Researcher: An arginine stands on a loop beside a largely hydrophobic, helical patch of our target, a VapC family toxin of a type II toxin-antitoxin system from an unclassified Rhizobium.

The target sequence: MNYLVDTNVLIWMSMQSSRLSEEITGILESPDNTIWFSAISILEVAIKQSLKKADFNVDPSRLRVALIAEGYHELPVTGAHAVRVLDLPLIHRDPFDRLLVAQALCEDLIVMTADHAIADYPVQNLRV

The starting minibinder: SAEEVYEELRELAFEIFLEMLEEVRENNEDGDPEETEKIEQRYFQKFIAMLMLAVEIYEEMAQ

In silico complex, binder last:
């Protein structure tokens, strides 16, 4: 299965958070699955670090390098992904969520998310 | 608040970006796909620049 993790899941993965169940951790670690993360999620981490200084201590550059080193795949944002946003229903205004959903639809990926707003889009998703 | 200003600027920047992409789609339907992708990527970089400006405004307000 091919999964695209959202930004919150990426953060939880980097913190080895107990919010990730043993079932989800098994999916993330299984060699039968391909796990993707979006370049837009790395940007969102960088912004969160800038806005929430003392309480958010994730270095986006180190996070990106570590994810690649562990065998996770980075999905760049293409023009085709961006244009696909134009065809999404206007459910909410968060540009990061809308871009992530558009990428998943273009690439036939399953969005791994705890976010109810993403689950309302016409996209395959796995709720964590 | 500074956070509310950031969020509104972020959403405005994205709306402007989507309008630019719509214009490209409408005006370049029969154009060279490679050149169209370059324009779309250039507009995406402009969106990133507007987003970073919104972050700078937040930082100035939070001082």
């Amino acid at each position: 299965m091919n999964y695209l993790v959202d930004t919150n899941v990426l953060i939880w993965m980097s913190m080895q958070s107990s919010r990730l169940s043993e079932e989800i951790t098994g999916i993330l670690e299984s060699p039968d699955n391909t796990i993707w993360f979006s370049a837009i999620s790395i940007l969102e981490v960088a912004i969160k670090q800038s806005l929430k200084k003392a309480d958010f201590n994730v270095d986006p550059s180190r996070l990106r390098v570590a994810l690649i080193a562990e065998g996770y795949h980075e999905l760049p944002v293409t023009g085709a992904h961006a244009v696909r946003v134009l065809d999404l229903p206007l459910i909410h205004r968060d540009p990061f969520d809308r871009l992530l959903v558009a990428q998943a639809l273009c690439e036939d990926l399953i969005v791994m998310t705890a976010d109810h707003a993403i689950a309302d889009y016409p996209v395959q998703n796995l709720r964590v | 608040s500074a956070e509310e200003v950031y969020e509104e600027l972020r959403e405005l920047a994205f709306e402007i970006f989507l309008e630019m992409l719509e214009e490209v789609r409408e005006n370049n339907e029969d154009g060279d796909p490679e050149e169209t992708e370059k324009i779309e990527q250039r507009y995406f970089q402009k969106f990133i620049a507007m987003l970073m400006l919104a972050v700078e405004i937040y930082e100035e307000m939070a001082q």

What do your answers rest on?

Modeller: Nothing is measured: the structures are computed, and every verdict on binding comes from a predicted score for the interface. The binder meets the target with two helices.

Researcher: What comes of mutating the binder's phenylalanine 14 to tyrosine and isoleucine 48 to valine?

Modeller: That variant is far superior by the score and becomes the running best. On the first helix, Tyr14 still lies against the target's Pro95 and Arg98, giving up Val85 and Leu99 but adding a hydrogen bond to Arg98. On the second, Val48 settles against the target's Leu43, which isoleucine only grazed. Neighbouring contacts shift too, so neither mutation can claim the gain alone.

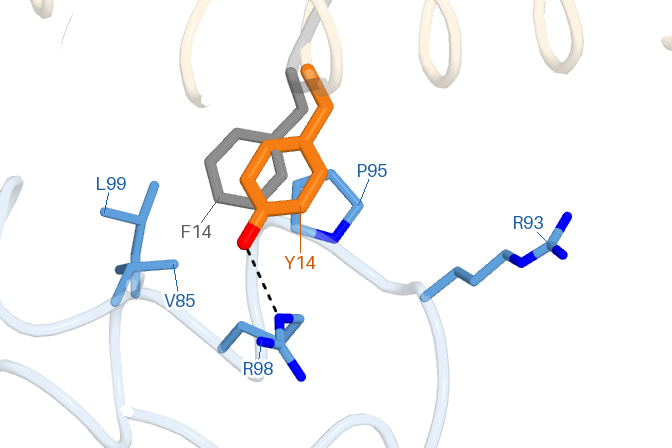
Phenylalanine 14 to tyrosine near the target's Pro95 and Arg98, with the old side chain gray, the new one orange and target residues blue. In every panel, a dashed line is a polar contact in that particular model; the text follows the consensus of the predictions, so the two can differ.

Researcher: And leucine 18 to phenylalanine with glutamate 40 to aspartate?

Modeller: A much weaker binder is expected, with no reliable placement on the target. Before, Leu18 on the first helix touches the target's Leu86, and Glu40 on the second touches Gly79 and Val83. The ring may be too bulky, or the shorter acid may hold its charge too near a nonpolar surface.

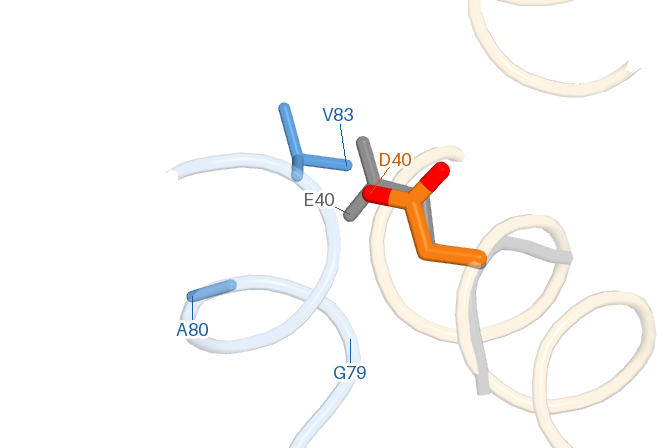
Glutamate 40 to aspartate beside the target's Gly79, Ala80 and Val83.

Researcher: What about glutamate 22 to tyrosine and glutamate 59 to tyrosine?

Modeller: By the score, that is far inferior. Both glutamates only brush the target. Tyr22 on the first helix now rests on the target's Leu86, while Tyr59, near the end of the second, meets Ser50 and hydrogen-bonds to its backbone. These added contacts don't explain the drop.

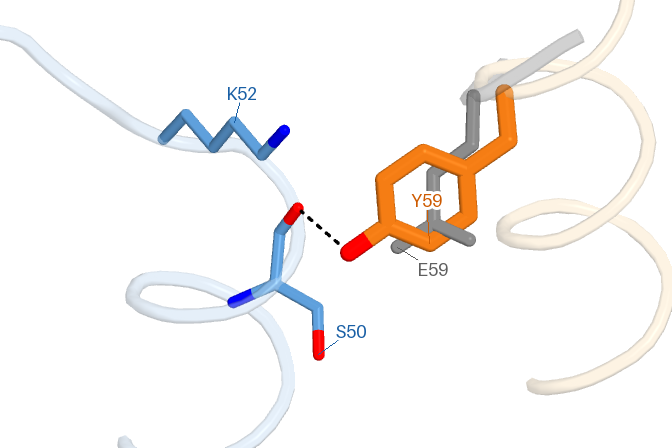
Glutamate 59 to tyrosine near the target's Ser50 and Lys52.

Researcher: Suppose we take glutamate 40 to phenylalanine and phenylalanine 44 to aspartate.

Modeller: Predicted binding is far weaker, and the complex has no dependable arrangement. The binder's Phe44, a turn along from position 40, had covered the target's Ile40 and Val77. Burying a charge among such hydrocarbon side chains is usually costly, and a ring at 40 may crowd the target's Gly79. Either could be responsible.

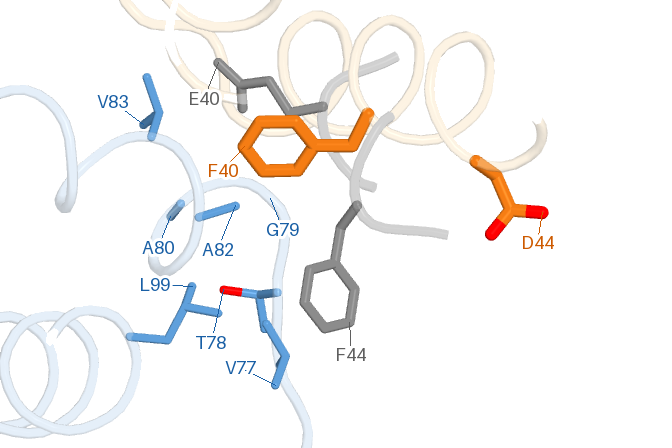
Glutamate 40 to phenylalanine and phenylalanine 44 to aspartate, laid onto the earlier pose near the target's Val77, Gly79 and Val83.

Researcher: How does the binder fare with glutamate 11 to arginine and arginine 25 to glutamate?

Modeller: It is greatly inferior by the score, and its position becomes uncertain. On the first helix, Glu11 had been just within reach of the target's Arg93, while Arg25 lay on Leu86 and formed a salt bridge with Asp87. Both reversals would bring like charges together, so repulsion is a plausible cause.

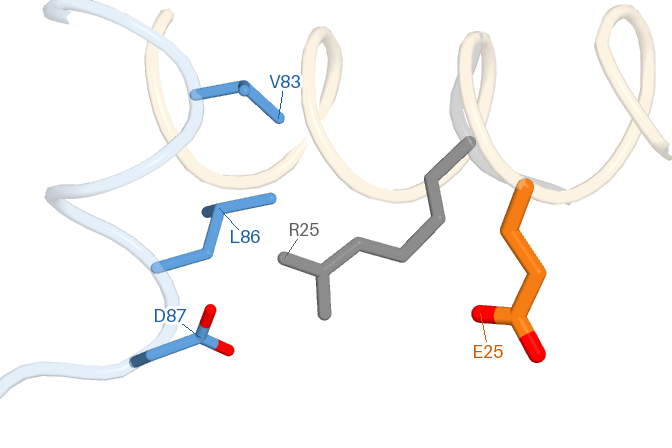
Arginine 25 to glutamate, laid onto the earlier pose by the target's Leu86 and Asp87.

Researcher: And arginine 25 to asparagine with glutamate 37 to asparagine?

Modeller: Again a far weaker binder is expected, with no trustworthy pose. Asparagine is short and neutral, so it cannot reproduce Arg25's salt bridge to the target's Asp87. It may also miss the hydrogen bonds that Glu37, on the second helix, makes to the backbone of the target's Gly79 and Ala80.

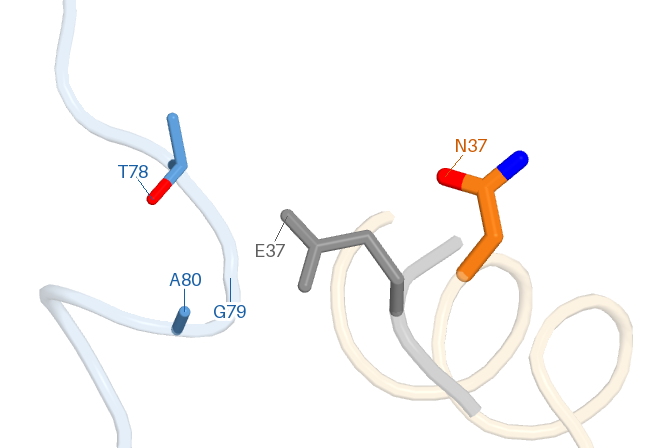
Glutamate 37 to asparagine, laid onto the earlier pose by the target's Gly79 and Ala80.

Researcher: What happens with glutamate 3 to valine and glutamate 40 to alanine?

Modeller: The variant is superior by the score, and both mutations join the running best. Val3, near the binder's start, gives up a salt bridge to the target's Lys53 and makes no lasting contact. Ala40 keeps the target's Gly79 and lets go of Val83. The binder's Glu37 loses its backbone hydrogen bonds, and its Leu18 leaves the target's Leu86. Lost contacts hardly explain a gain, though a small, uncharged residue may fit better against the glycine.

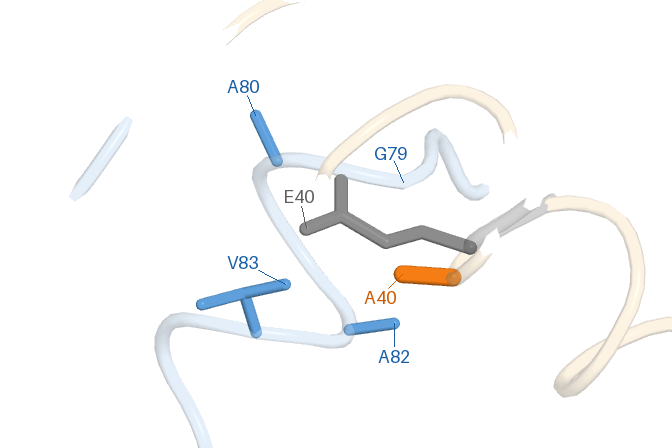
Glutamate 40 to alanine facing the target's Gly79 and Val83.

Researcher: What if we change tyrosine 14 to phenylalanine and glutamate 59 to isoleucine?

Modeller: The score is about level, so the running best stays. Phe14 retains the target's Pro95 and Arg98 without the hydrogen bond, and Ile59 skims Ser50 as glutamate did. The ring at 14 seems to matter more than its hydroxyl.

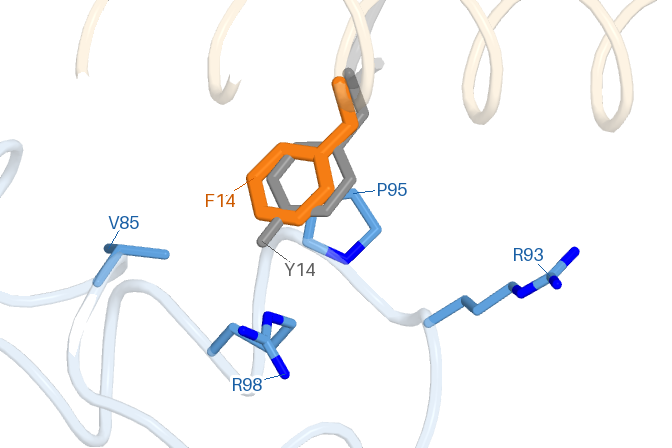
Tyrosine 14 to phenylalanine against the target's Pro95 and Arg98.

Researcher: Consider glutamate 11 to glutamine and leucine 51 to tryptophan.

Modeller: That is expected to bind much more weakly, and it finds no convincing placement. Glutamine lacks the charge for the salt bridge Glu11 now makes with the target's Arg93. The binder's Leu51, on the second helix, had nestled against the target's Ile47 and Phe96, where tryptophan may simply be too large.

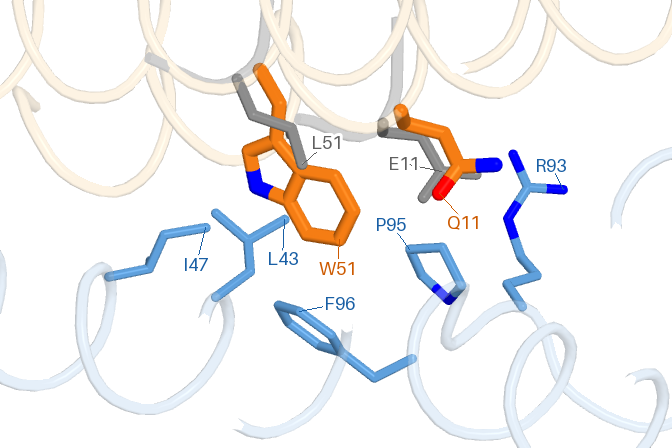
Leucine 51 to tryptophan and glutamate 11 to glutamine near the target's Ile47, Arg93 and Phe96.

Researcher: And arginine 10 to lysine with glutamate 59 to leucine?

Modeller: Predicted binding is essentially unchanged, and neither is kept. On the first helix, Lys10 leans on the target's Pro95, where arginine only grazed Phe96. Leu59 remains on the fringe of the target's Ser50. Both positions appear to have some latitude.

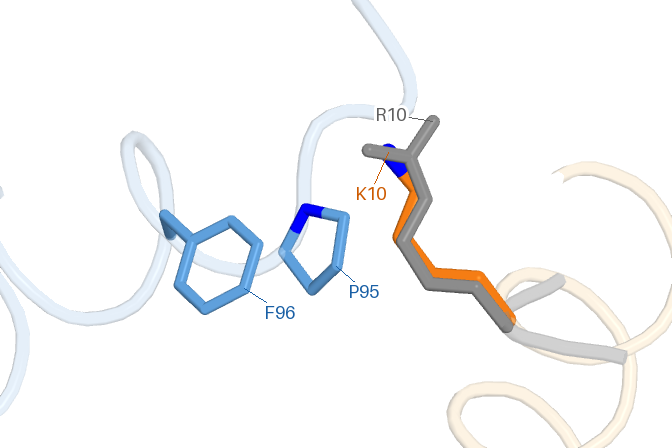
Arginine 10 to lysine beside the target's Pro95 and Phe96.

Researcher: How about tyrosine 14 to phenylalanine, this time with glutamate 22 to lysine?

Modeller: It roughly ties with the running best by the score and is set aside. Phe14 again holds the target's Pro95 and Arg98, and Lys22 makes fuller contact with Leu86 than glutamate did. The hydroxyl once more looks dispensable, which suggests that Val48 contributed to the earlier large gain.

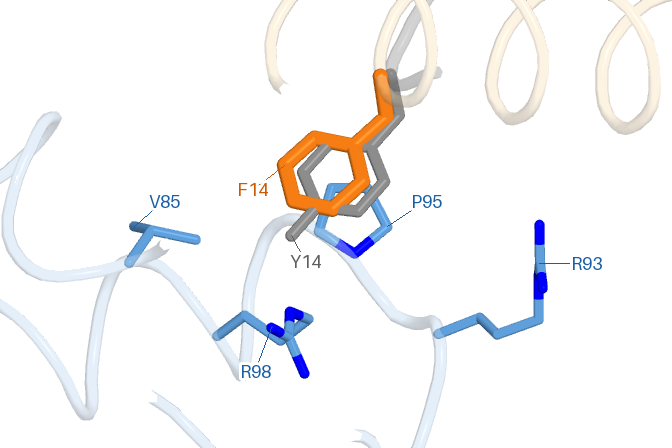
Tyrosine 14 to phenylalanine among the target's Val85, Pro95 and Arg98.

Researcher: What do glutamate 11 to alanine and lysine 46 to alanine do?

Modeller: They make little difference to the score and are not carried forward. Ala11 loses the salt bridge to the target's Arg93, position 46 on the second helix has no stable contact either way, and the binder's Phe17 picks up the target's Ala82. That bridge appears optional, pointing to tryptophan as the likelier trouble in the variant with Gln11.

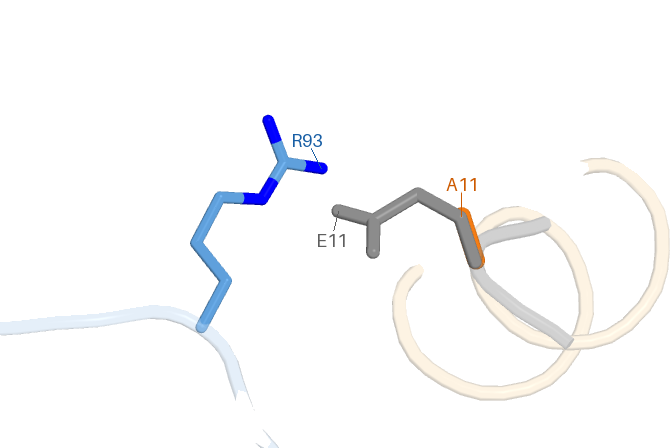
Glutamate 11 to alanine opposite the target's Arg93.

Researcher: And glutamate 15 to aspartate with tyrosine 58 to phenylalanine?

Modeller: A stronger binder is expected, and this becomes the running best. Asp15, on the first helix, keeps a salt bridge to the target's Arg93 with a shorter side chain. Phe58, on the second, stays on the target's Leu51 but drops a hydrogen bond to its backbone. A less flexible acid or a less polar ring could help, though the contacts don't settle which.

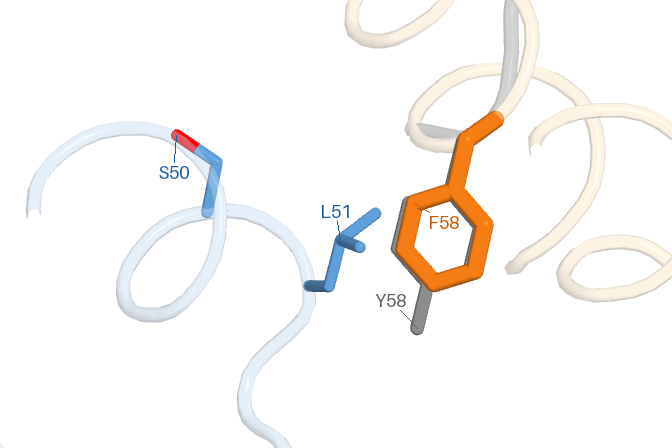
Tyrosine 58 to phenylalanine by the target's Ser50 and Leu51.

Researcher: What follows from arginine 25 to methionine and phenylalanine 44 to methionine?

Modeller: The result is inferior by the score. Met25 trades the target's Leu86 and the Asp87 salt bridge for Val83. Met44 keeps the target's Val77 and Leu99 but no longer reaches Ile40. Hydrophobic character alone may not replace the charge of one residue or the broad ring of the other.

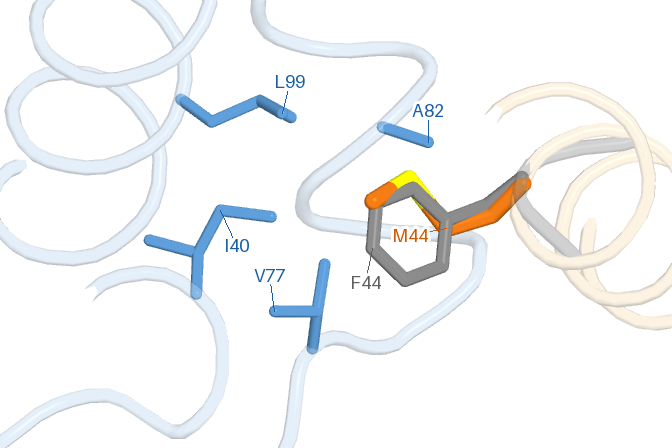
Phenylalanine 44 to methionine near the target's Ile40, Val77 and Leu99.

Researcher: And arginine 25 to tryptophan with leucine 51 to isoleucine?

Modeller: Expected binding is far weaker. Trp25 also moves to the target's Val83, abandoning Leu86 and Asp87. Ile51 holds the target's Ile47 but loses Phe96, perhaps because it branches closer to the backbone than leucine does. Both give up contacts, so the blame can't be divided.

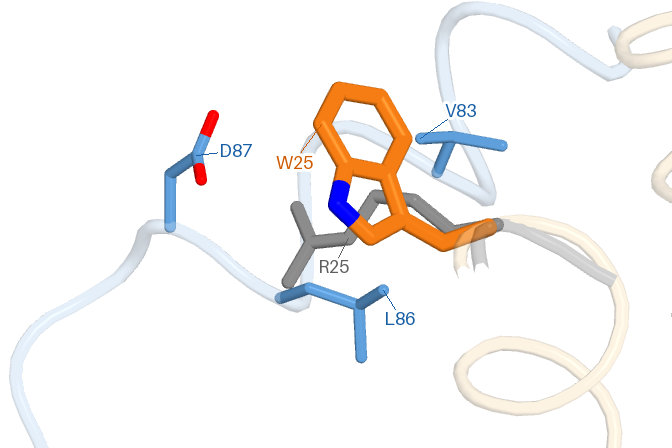
Arginine 25 to tryptophan near the target's Val83, Leu86 and Asp87.

Researcher: What about leucine 21 to aspartate and glutamate 37 to tryptophan?

Modeller: The score makes it far inferior, with no credible pose. Leu21, on the first helix, had sat on the target's Ala82 and Leu86, a nonpolar surface ill suited to aspartate. Glu37 had lain against the target's Gly79 and Ala80, where tryptophan may lack room.

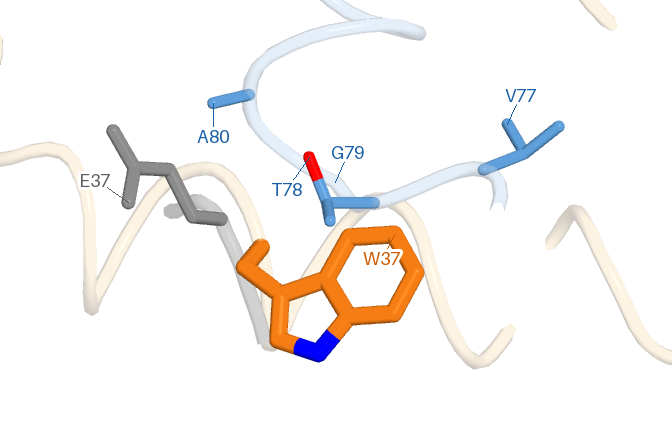
Glutamate 37 to tryptophan, laid onto the earlier pose by the target's Gly79 and Ala80.

Researcher: Which design is best overall?

Modeller: The one carrying Val3, Tyr14, Asp15, Ala40, Val48 and Phe58. It is far superior to the start by the score, and its interface is predicted with confidence.

Its sequence: SAVEVYEELRELAYDIFLEMLEEVRENNEDGDPEETEKIAQRYFQKFVAMLMLAVEIFEEMAQ

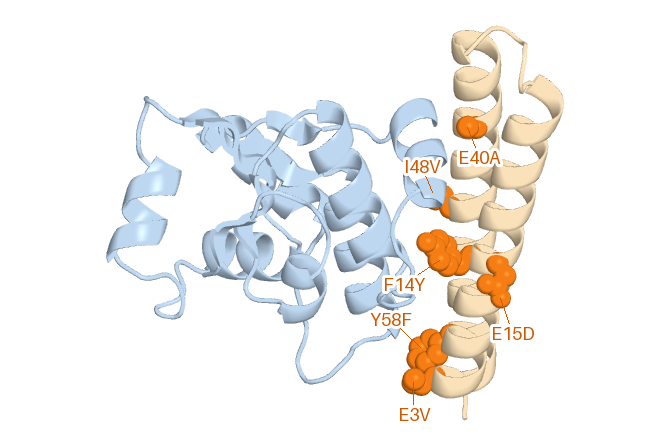
The whole final complex, with the target pale blue, the binder pale orange and side chains that differ from the start as orange spheres.

Researcher: So what does this target want from a binder?

Modeller: The predictions favor well-fitted hydrophobic side chains, though paired mutations make each position's role an inference. That means Phe44 on the target's Ile40, Val77 and Leu99, Leu51 on its Ile47 and Phe96, Val48 on its Leu43, Leu21 on its Ala82 and Leu86, and Phe58 on its Leu51. Position 14 suits either tyrosine or phenylalanine against the target's Pro95 and Arg98, and position 40 suits alanine against its Gly79.

Among charges, they favor Arg25 facing the target's Asp87, since every variant replacing it scores lower, and an acid at 15 facing its Arg93. The binder's positions 10, 11, 22 and 59 accept some substitutions. The predictions argue against acids at 21 or 44, large rings at 37, 40 or 51, tyrosines at 22 and 59 together, and setting like charges face to face.